# Nanobody side chains at an acidic helical surface of a TetR/AcrR regulator

A surface that mixes carboxylates with exposed hydrocarbon poses two chemical problems at once: a binder must compensate the charges from which it displaces water, and it must fit the nonpolar side chains between them. The site examined here, on a TetR/AcrR family transcriptional regulator from Chloroflexota, was a largely helical surface of this kind, and the binders were a ranked series of nanobody variants. All structures and binding outcomes were computed from models of the complex, and none was measured.

Target sequence: MSKQDTTSKHSEEPQETRKRIISAAARVLAEKGYDATTLREISREADAAPGLVHYYFGGKDQLLVEVLKSMGELHMQEGRELLKNVTPERFMEVAFALSATRLAEQPEAYRLRYELFSLGLHNARLSPGVRDLLAEGRDVIGQVVSWGQQLGAVSPSANRDALASLLLAVFDGLALQKMMDPTVDVDAVYQLLAQMIRGLPSDEK

Starting nanobody: QLQLVESGGGLVQAGGSMRLSCAASRNLHSYALGWHRQAPGKQRELVAKIIGTITAYADSVKGRFTISRDNTKNTVYLQMNSLKVEDTAVYYCAARRRFLPEPYWGQGTQVTVSS

Predicted complex (target, then binder):
């Protein structure tokens, strides 16, 4: 039980209950994986009434969407904090190191992410949530690209949205390759990608 | 539950050096780690953070403080050099699982820099 739980008010608002359930779900899902996790376990972890998780989210699949959105938001907060003071010369090095470190230290987040992708491909009820998760990822990466452009680390004329889509594809695909094949050299791929980005044309020259 | 215990604080003269340690009850591999400090009458502020091998520092301590970790000892360190009176504070170790919002906190260790 978290020390922060002792600061709750007399009654909890529905938005705070949703957040508490999402945090509990993240803990259980990361530990046990999607198949082994039940809504009852999540309810117990969240200290929430039985059935309340189903009421707020409709099911384990929809809750997984919200958990992955929450994980993405935390990852982006980390990225913003670490990138705000880097030099142009170190910008891509740090940005790609964050991605490599996430993979090395949090493989369970990628396992859950691929589970959701598979579910979304085969379940029309879930595909809008997966679409939104991916769009949020591209938007966030686009913000990082914009910071790189402002710093002079990325060509100001580069197509921001296309680069964000390319980078998201590389992040997800490279992580899968590395998880299935430990001989994949993630650092070498990111070094090549950095070279390619630095080589993009600049209209200012 | 992850438990964090800081050590190494105390009294030091301005210009001096001090090393803080934070021992964890379990492996820190998947955690974002940091040091925060709270001076009397002020809010707790981030001093240094480490995620994997990537470090970040508050502007007021850049070049003077170094965060590091040793995962084999479940320990994170803060090396503080060229200490100033304004560095006087209670220093807190923090560890957060990177996909969860709430950090674990240590009890804190007092650092007092005398002129």

Residues were numbered sequentially along each chain, without an antibody scheme. In the starting model, the binder's K49, R69, R96, R97 and R98 formed salt bridges with target glutamates. Binder H29 and S30 in CDR1 met target E105, I51 and I54 in CDR2 lay against target L82, and F99, L100 and P101 supplied the nonpolar contacts of CDR3. Each step modified the best variant so far, called the working design, and was judged against it.

## CDR3 and the neighbouring CDR2 contact

The first step introduced R98H, which roughly matched the working design in predicted affinity. The arginine had formed salt bridges with target E78 and E105 and rested against R102 and Q106, whereas the shorter, mostly neutral histidine reached only Q106. Elsewhere, CDR1 lost contacts, while binder A56 met target L82, binder D59 hydrogen-bonded to target N85 and binder P101 reached target S23. These gains may have offset the lost ion pairs. R98 was retained.

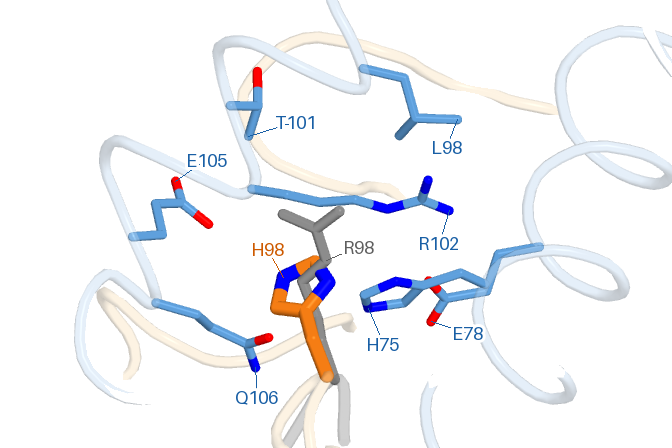
Binder R98H near target E78, E105 and Q106, with the old side chain gray, the new one orange and target residues blue. Only one of the repeated predictions is pictured each time, with dashes for its possible hydrogen bonds; the description keeps to bonds found in a majority of the models.

The F99Y variant's predicted affinity was higher than that of the working design, and the replacement was carried forward. Phenylalanine had touched target A26, A30, M71, Q106 and E108. Tyrosine kept only A30 and M71 in this model, and binder R98 lost contact with target R102. A hydroxyl on the ring may suit a boundary between nonpolar and polar surface, but no new hydrogen bond appeared, and the contacts did not explain the gain.

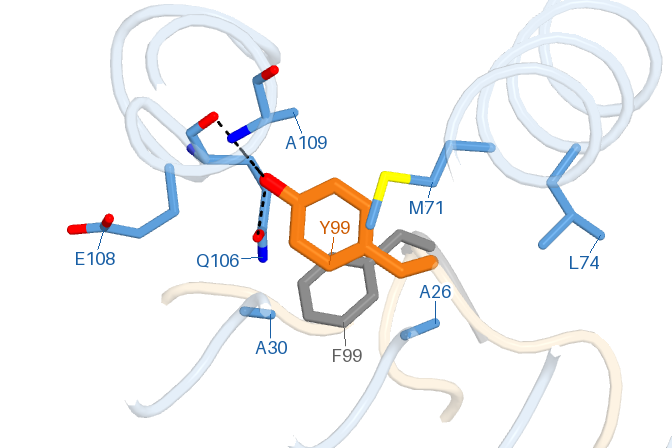
Binder F99Y among target A26, A30, M71, Q106 and E108.

Bearing L100W, the binder was predicted to bind far less strongly, and leucine stayed. It had lain against target S23 and R27, while the tryptophan variant could not be placed reliably on the target. The indole may have been too bulky to sit against that helix.

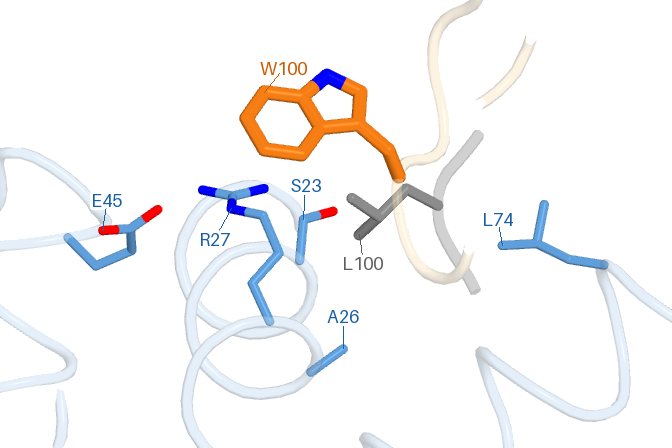
Binder L100W beside target S23, A26 and R27.

For I51W, in CDR2, computed affinity fell steeply, and the replacement was set aside. Isoleucine had fitted against target E78 and L82, but with tryptophan no dependable complex emerged. A large, rigid ring plausibly demanded more room than this contact offered.

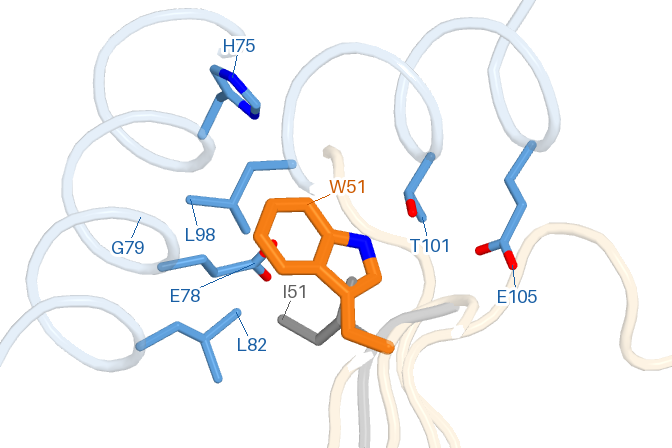
Binder I51W with target H75, E78, L82 and T101.

The next replacement, P101D, underperformed the working design by a wide predicted margin. The binder's proline had covered target L74, and the aspartate variant had no well-defined binding mode. Setting a carboxylate against leucine on an acidic surface was probably costly, as may have been the loss of proline's restraint on the loop. P101 was kept.

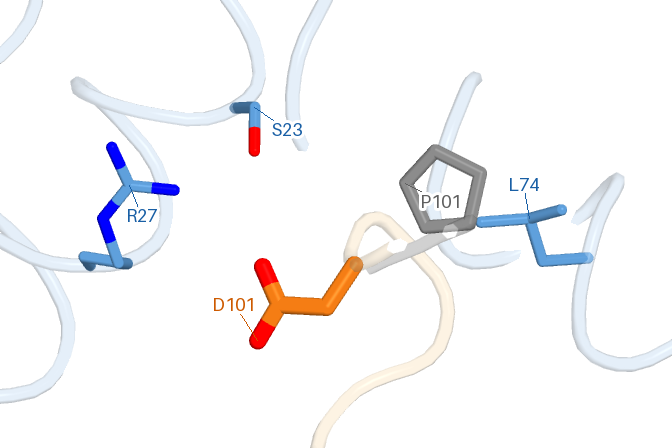
Binder P101D near target S23, R27 and L74.

The Y99R variant's modelled affinity was much lower than that of the working design, which kept its tyrosine. The ring had rested on target A30 and M71, whereas arginine left the binder's placement uncertain. Despite the nearby glutamates, a flexible cation seemed a poor substitute for an aromatic face on these nonpolar residues.

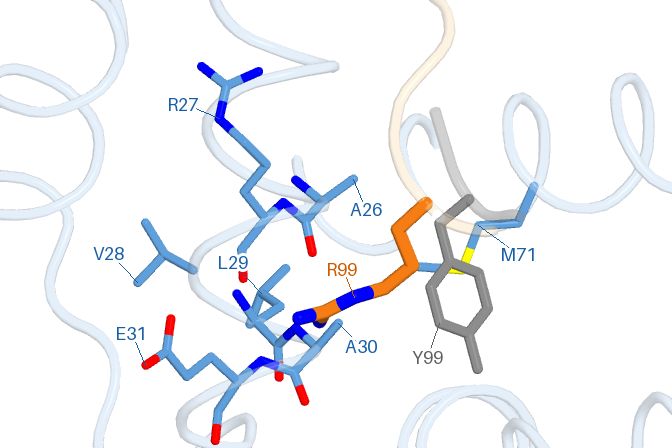
Binder Y99R, laid onto the earlier design's pose, near target A26, A30, E31 and M71.

Carrying Y99H and L100M together, the binder was expected to bind much more weakly, and neither was adopted. Tyrosine and leucine had spanned target A30, M71, S23 and R27, and no trustworthy arrangement was found for their replacements. A smaller, more polar ring and a more flexible chain could each have loosened the fit, but their effects could not be separated.

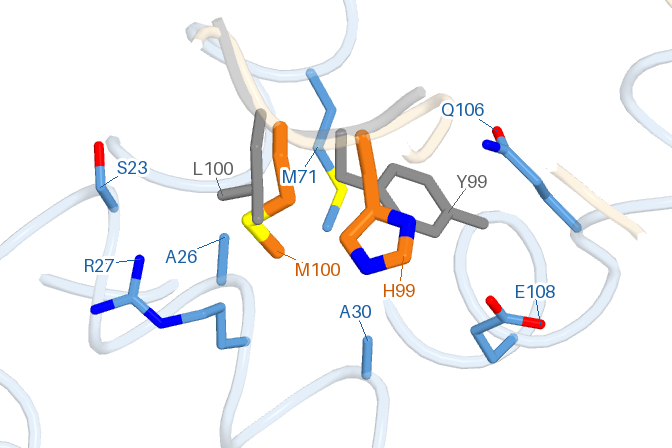
Binder Y99H and L100M facing target S23, R27, A30 and M71.

## The CDR2 turn and the surface around target E105

With T53H and T55P, predicted affinity rose, and both entered the working design. Binder T53 had only grazed target T101, and histidine made no persistent contact. At binder position 55, proline brushed target L82 as lightly as threonine had. Direct contacts therefore did not account for the improvement. The pair flanked binder I54 and may have favored a useful shape of the turn, although neither replacement could be credited alone.

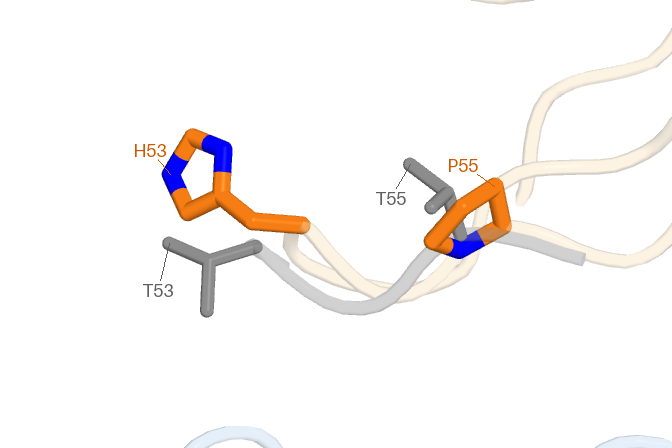
Binder T53H and T55P, with no target residue close enough to be drawn.

The combination of I54L and R98Y fell short of the working design in predicted binding and was dropped. Leucine preserved the isoleucine's contacts with target L82, A97 and L98. Tyrosine gave up the arginine's salt bridges to target E78 and E105 and its hydrogen bonds to target T101, instead hydrogen-bonding to E105 and lying against Q106. The visible changes were thus at binder position 98, but histidine had earlier lost the same salt bridges without penalty, and a cost from the altered branching at position 54 could not be excluded.

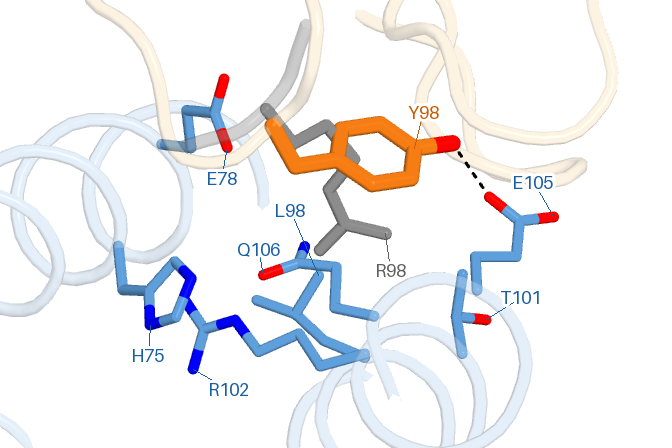
Binder R98Y among target E78, T101, E105 and Q106.

The G52E variant's computed affinity was far lower, so glycine remained. It had been in marginal contact with target T101 and E105, and the glutamate variant gave no credible complex. Crowding, repulsion from target E105 and the loss of a backbone conformation open to glycine were all possible causes.

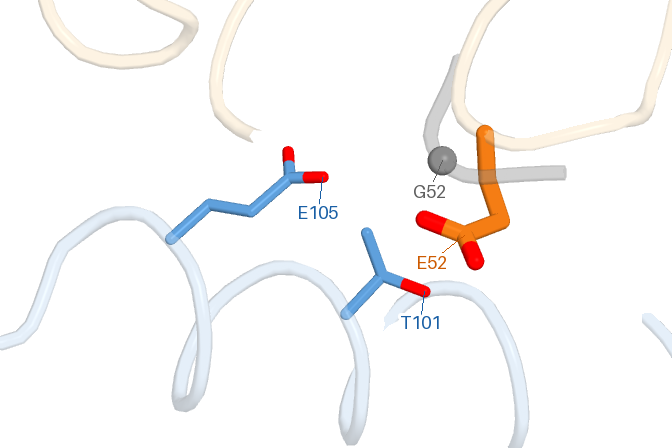
Binder G52E beside target T101 and E105.

Bearing S30G in CDR1, the binder was predicted to bind far more strongly, and this variant became the working design. Serine had hydrogen-bonded to the backbone of target E105, a residue that glycine scarcely reached. However, the salt bridge between binder R97 and target E108, present at the start but since lost, formed again. Removing the side chain may have let the loops settle more favorably, outweighing the local hydrogen bond.

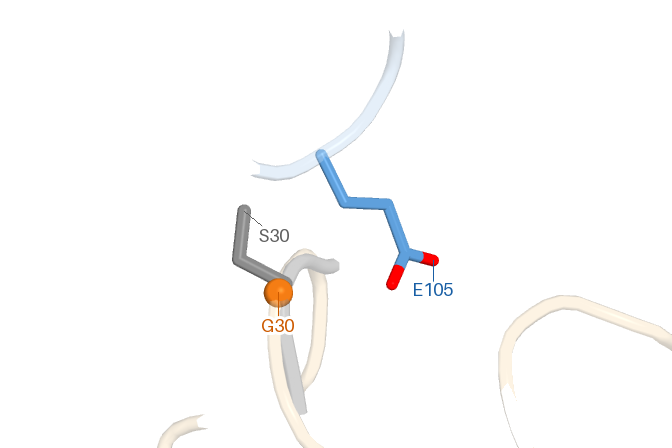
Binder S30G next to target E105.

## The loops around target E78 and L82

For the variant with R98K and L100I, predicted affinity dropped sharply, and the working design was unchanged. Arginine had bridged target E78 and E105 while hydrogen-bonding to both the side chain and backbone of target T101. Lysine kept the charge but touched only target Q106, and isoleucine held target R27 but lost S23. New contacts from binder K49 and A56 to target L82, and from binder Y99 to target Q106, evidently did not compensate. Both replacements were chemically conservative, yet each shed contacts, and either could have driven the decline.

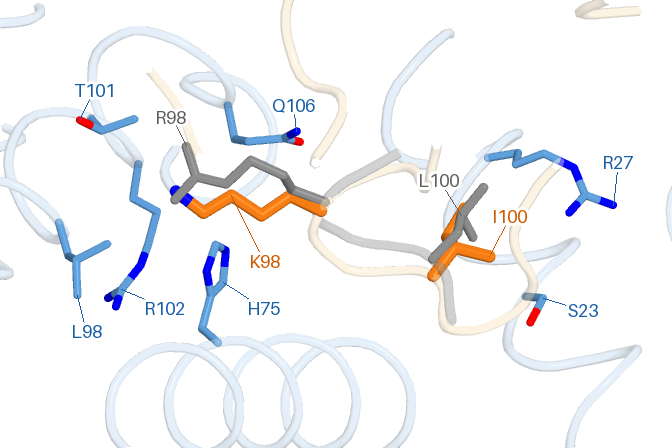
Binder R98K and L100I with target S23, R27, T101 and Q106.

Together, A32K and A56I greatly underperformed the working design in the predictions, and both alanines were kept. Binder A32 had just reached target E78, and binder A56 had skimmed target L82. Although lysine might have paired with the glutamate and isoleucine with the leucine, the variant found no reliable position. One or both sites may have lacked room for a larger side chain.

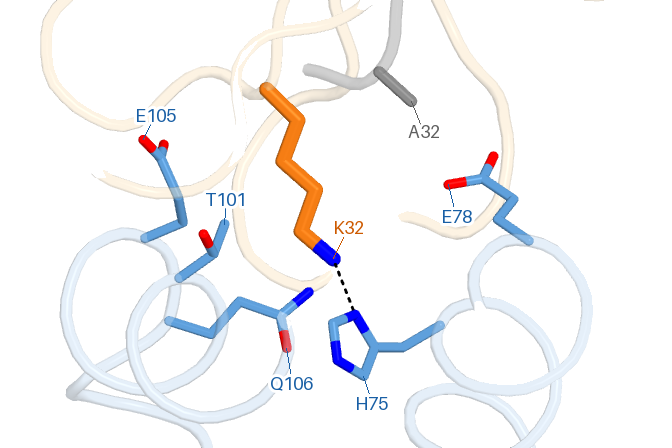
Binder A32K near target H75, E78, T101 and E105.

With I51R and R98Y combined, modelled affinity was much lower, and the pair was discarded. Where isoleucine had lain against target E78 and L82, the new arginine touched L82 and T101 and took over the salt bridges to E78 and E105 formerly made by binder R98. The new tyrosine met target M71 and Q106 and hydrogen-bonded to E108, while binder Y99 exchanged target E108 for R27. Supplying the same ion pairs from another loop was apparently not enough, and the hydrogen bonds to target T101 were not recovered.

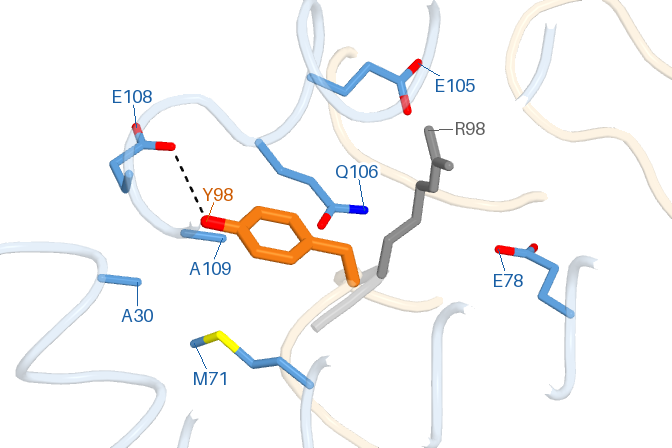
Binder R98Y with target M71, E78, E105, Q106 and E108.

Carrying I51Y and R98L, the binder was expected to bind less strongly, and neither replacement was kept. Tyrosine lost the isoleucine's contact with target E78 but hydrogen-bonded to target H75 and lay against L82, L98 and T101. Leucine touched target E105 and Q106 without any of the arginine's polar bonds. Binder K49 gained a salt bridge to target E78, and the backbone of binder G30 bonded to target E105. An aromatic ring could therefore be accommodated at position 51, at least beside a smaller residue 98, but the exchange as a whole was unfavorable.

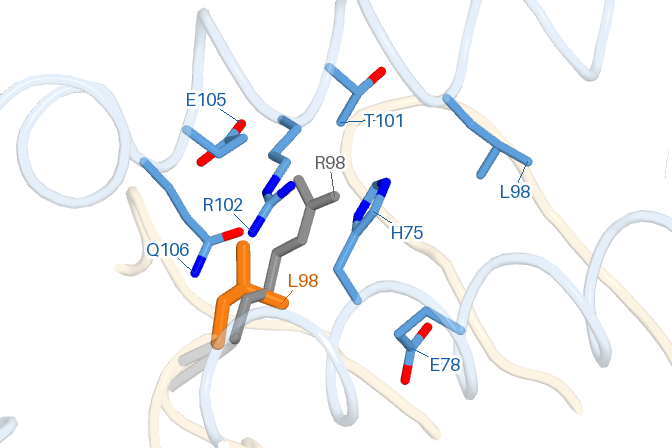
Binder R98L among target E78, T101, E105 and Q106.

For I51R alone, predicted affinity fell steeply, and isoleucine was retained. Its contacts with target E78 and L82 gave way to a complex too uncertain to interpret. With binder R98 still present, the two arginines may have competed for the same glutamates. Since I51R had also fared badly without R98, however, the loss of a compact nonpolar side chain was the simpler inference, and it fitted the tryptophan and tyrosine variants too.

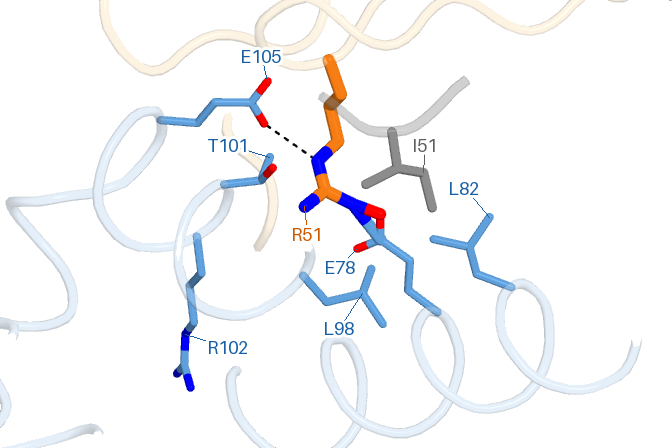
Binder I51R near target E78, L82, T101 and E105.

## The interface as a whole

The best design of the series carried S30G, T53H, T55P and F99Y. Its predicted binding was far better than that of the starting nanobody, and its interface was modelled with confidence.

Final nanobody: QLQLVESGGGLVQAGGSMRLSCAASRNLHGYALGWHRQAPGKQRELVAKIIGHIPAYADSVKGRFTISRDNTKNTVYLQMNSLKVEDTAVYYCAARRRYLPEPYWGQGTQVTVSS

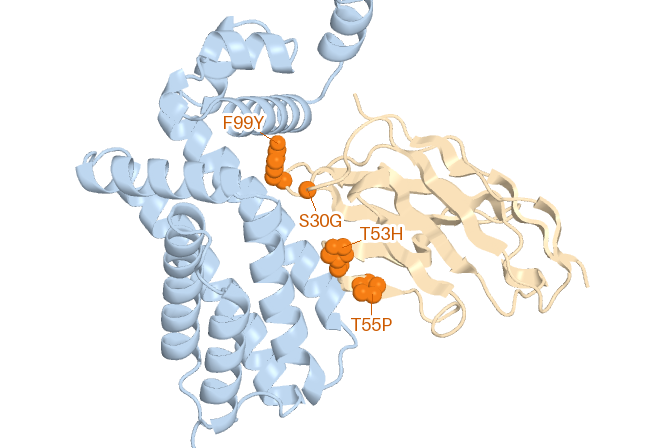
The whole final complex, with the target pale blue, the binder pale orange and the side chains that differ from the start as orange spheres.

The predictions favored a binder that met the target's glutamates with well-placed basic residues: binder K49 at target E81, R96 at E78, R97 at E108, and R98 between E78 and E105. No variant replacing R98 improved on it, although histidine was tolerated in the starting design and the other alternatives were tested only in pairs.

Beside these charges, the models favored closely fitting hydrocarbon. Binder I51 and I54 covered target L82, with I54 extending to target A97 and L98. Binder L100 lay on target S23 and R27, and binder P101 on target L74. Tyrosine was the preferred residue at binder position 99, where it touched target A26, A30, M71 and E108 in the final model. At the margins, the predictions favored glycine at binder positions 30 and 52, and H53 together with P55.

They disfavored tryptophan at binder positions 51 and 100, acidic side chains at 52 and 101, and the joint enlargement of A32 and A56. Arginine at 51 or 99 was also disfavored, so even on this acidic surface, added positive charge was not predicted to repay the loss of a nonpolar contact.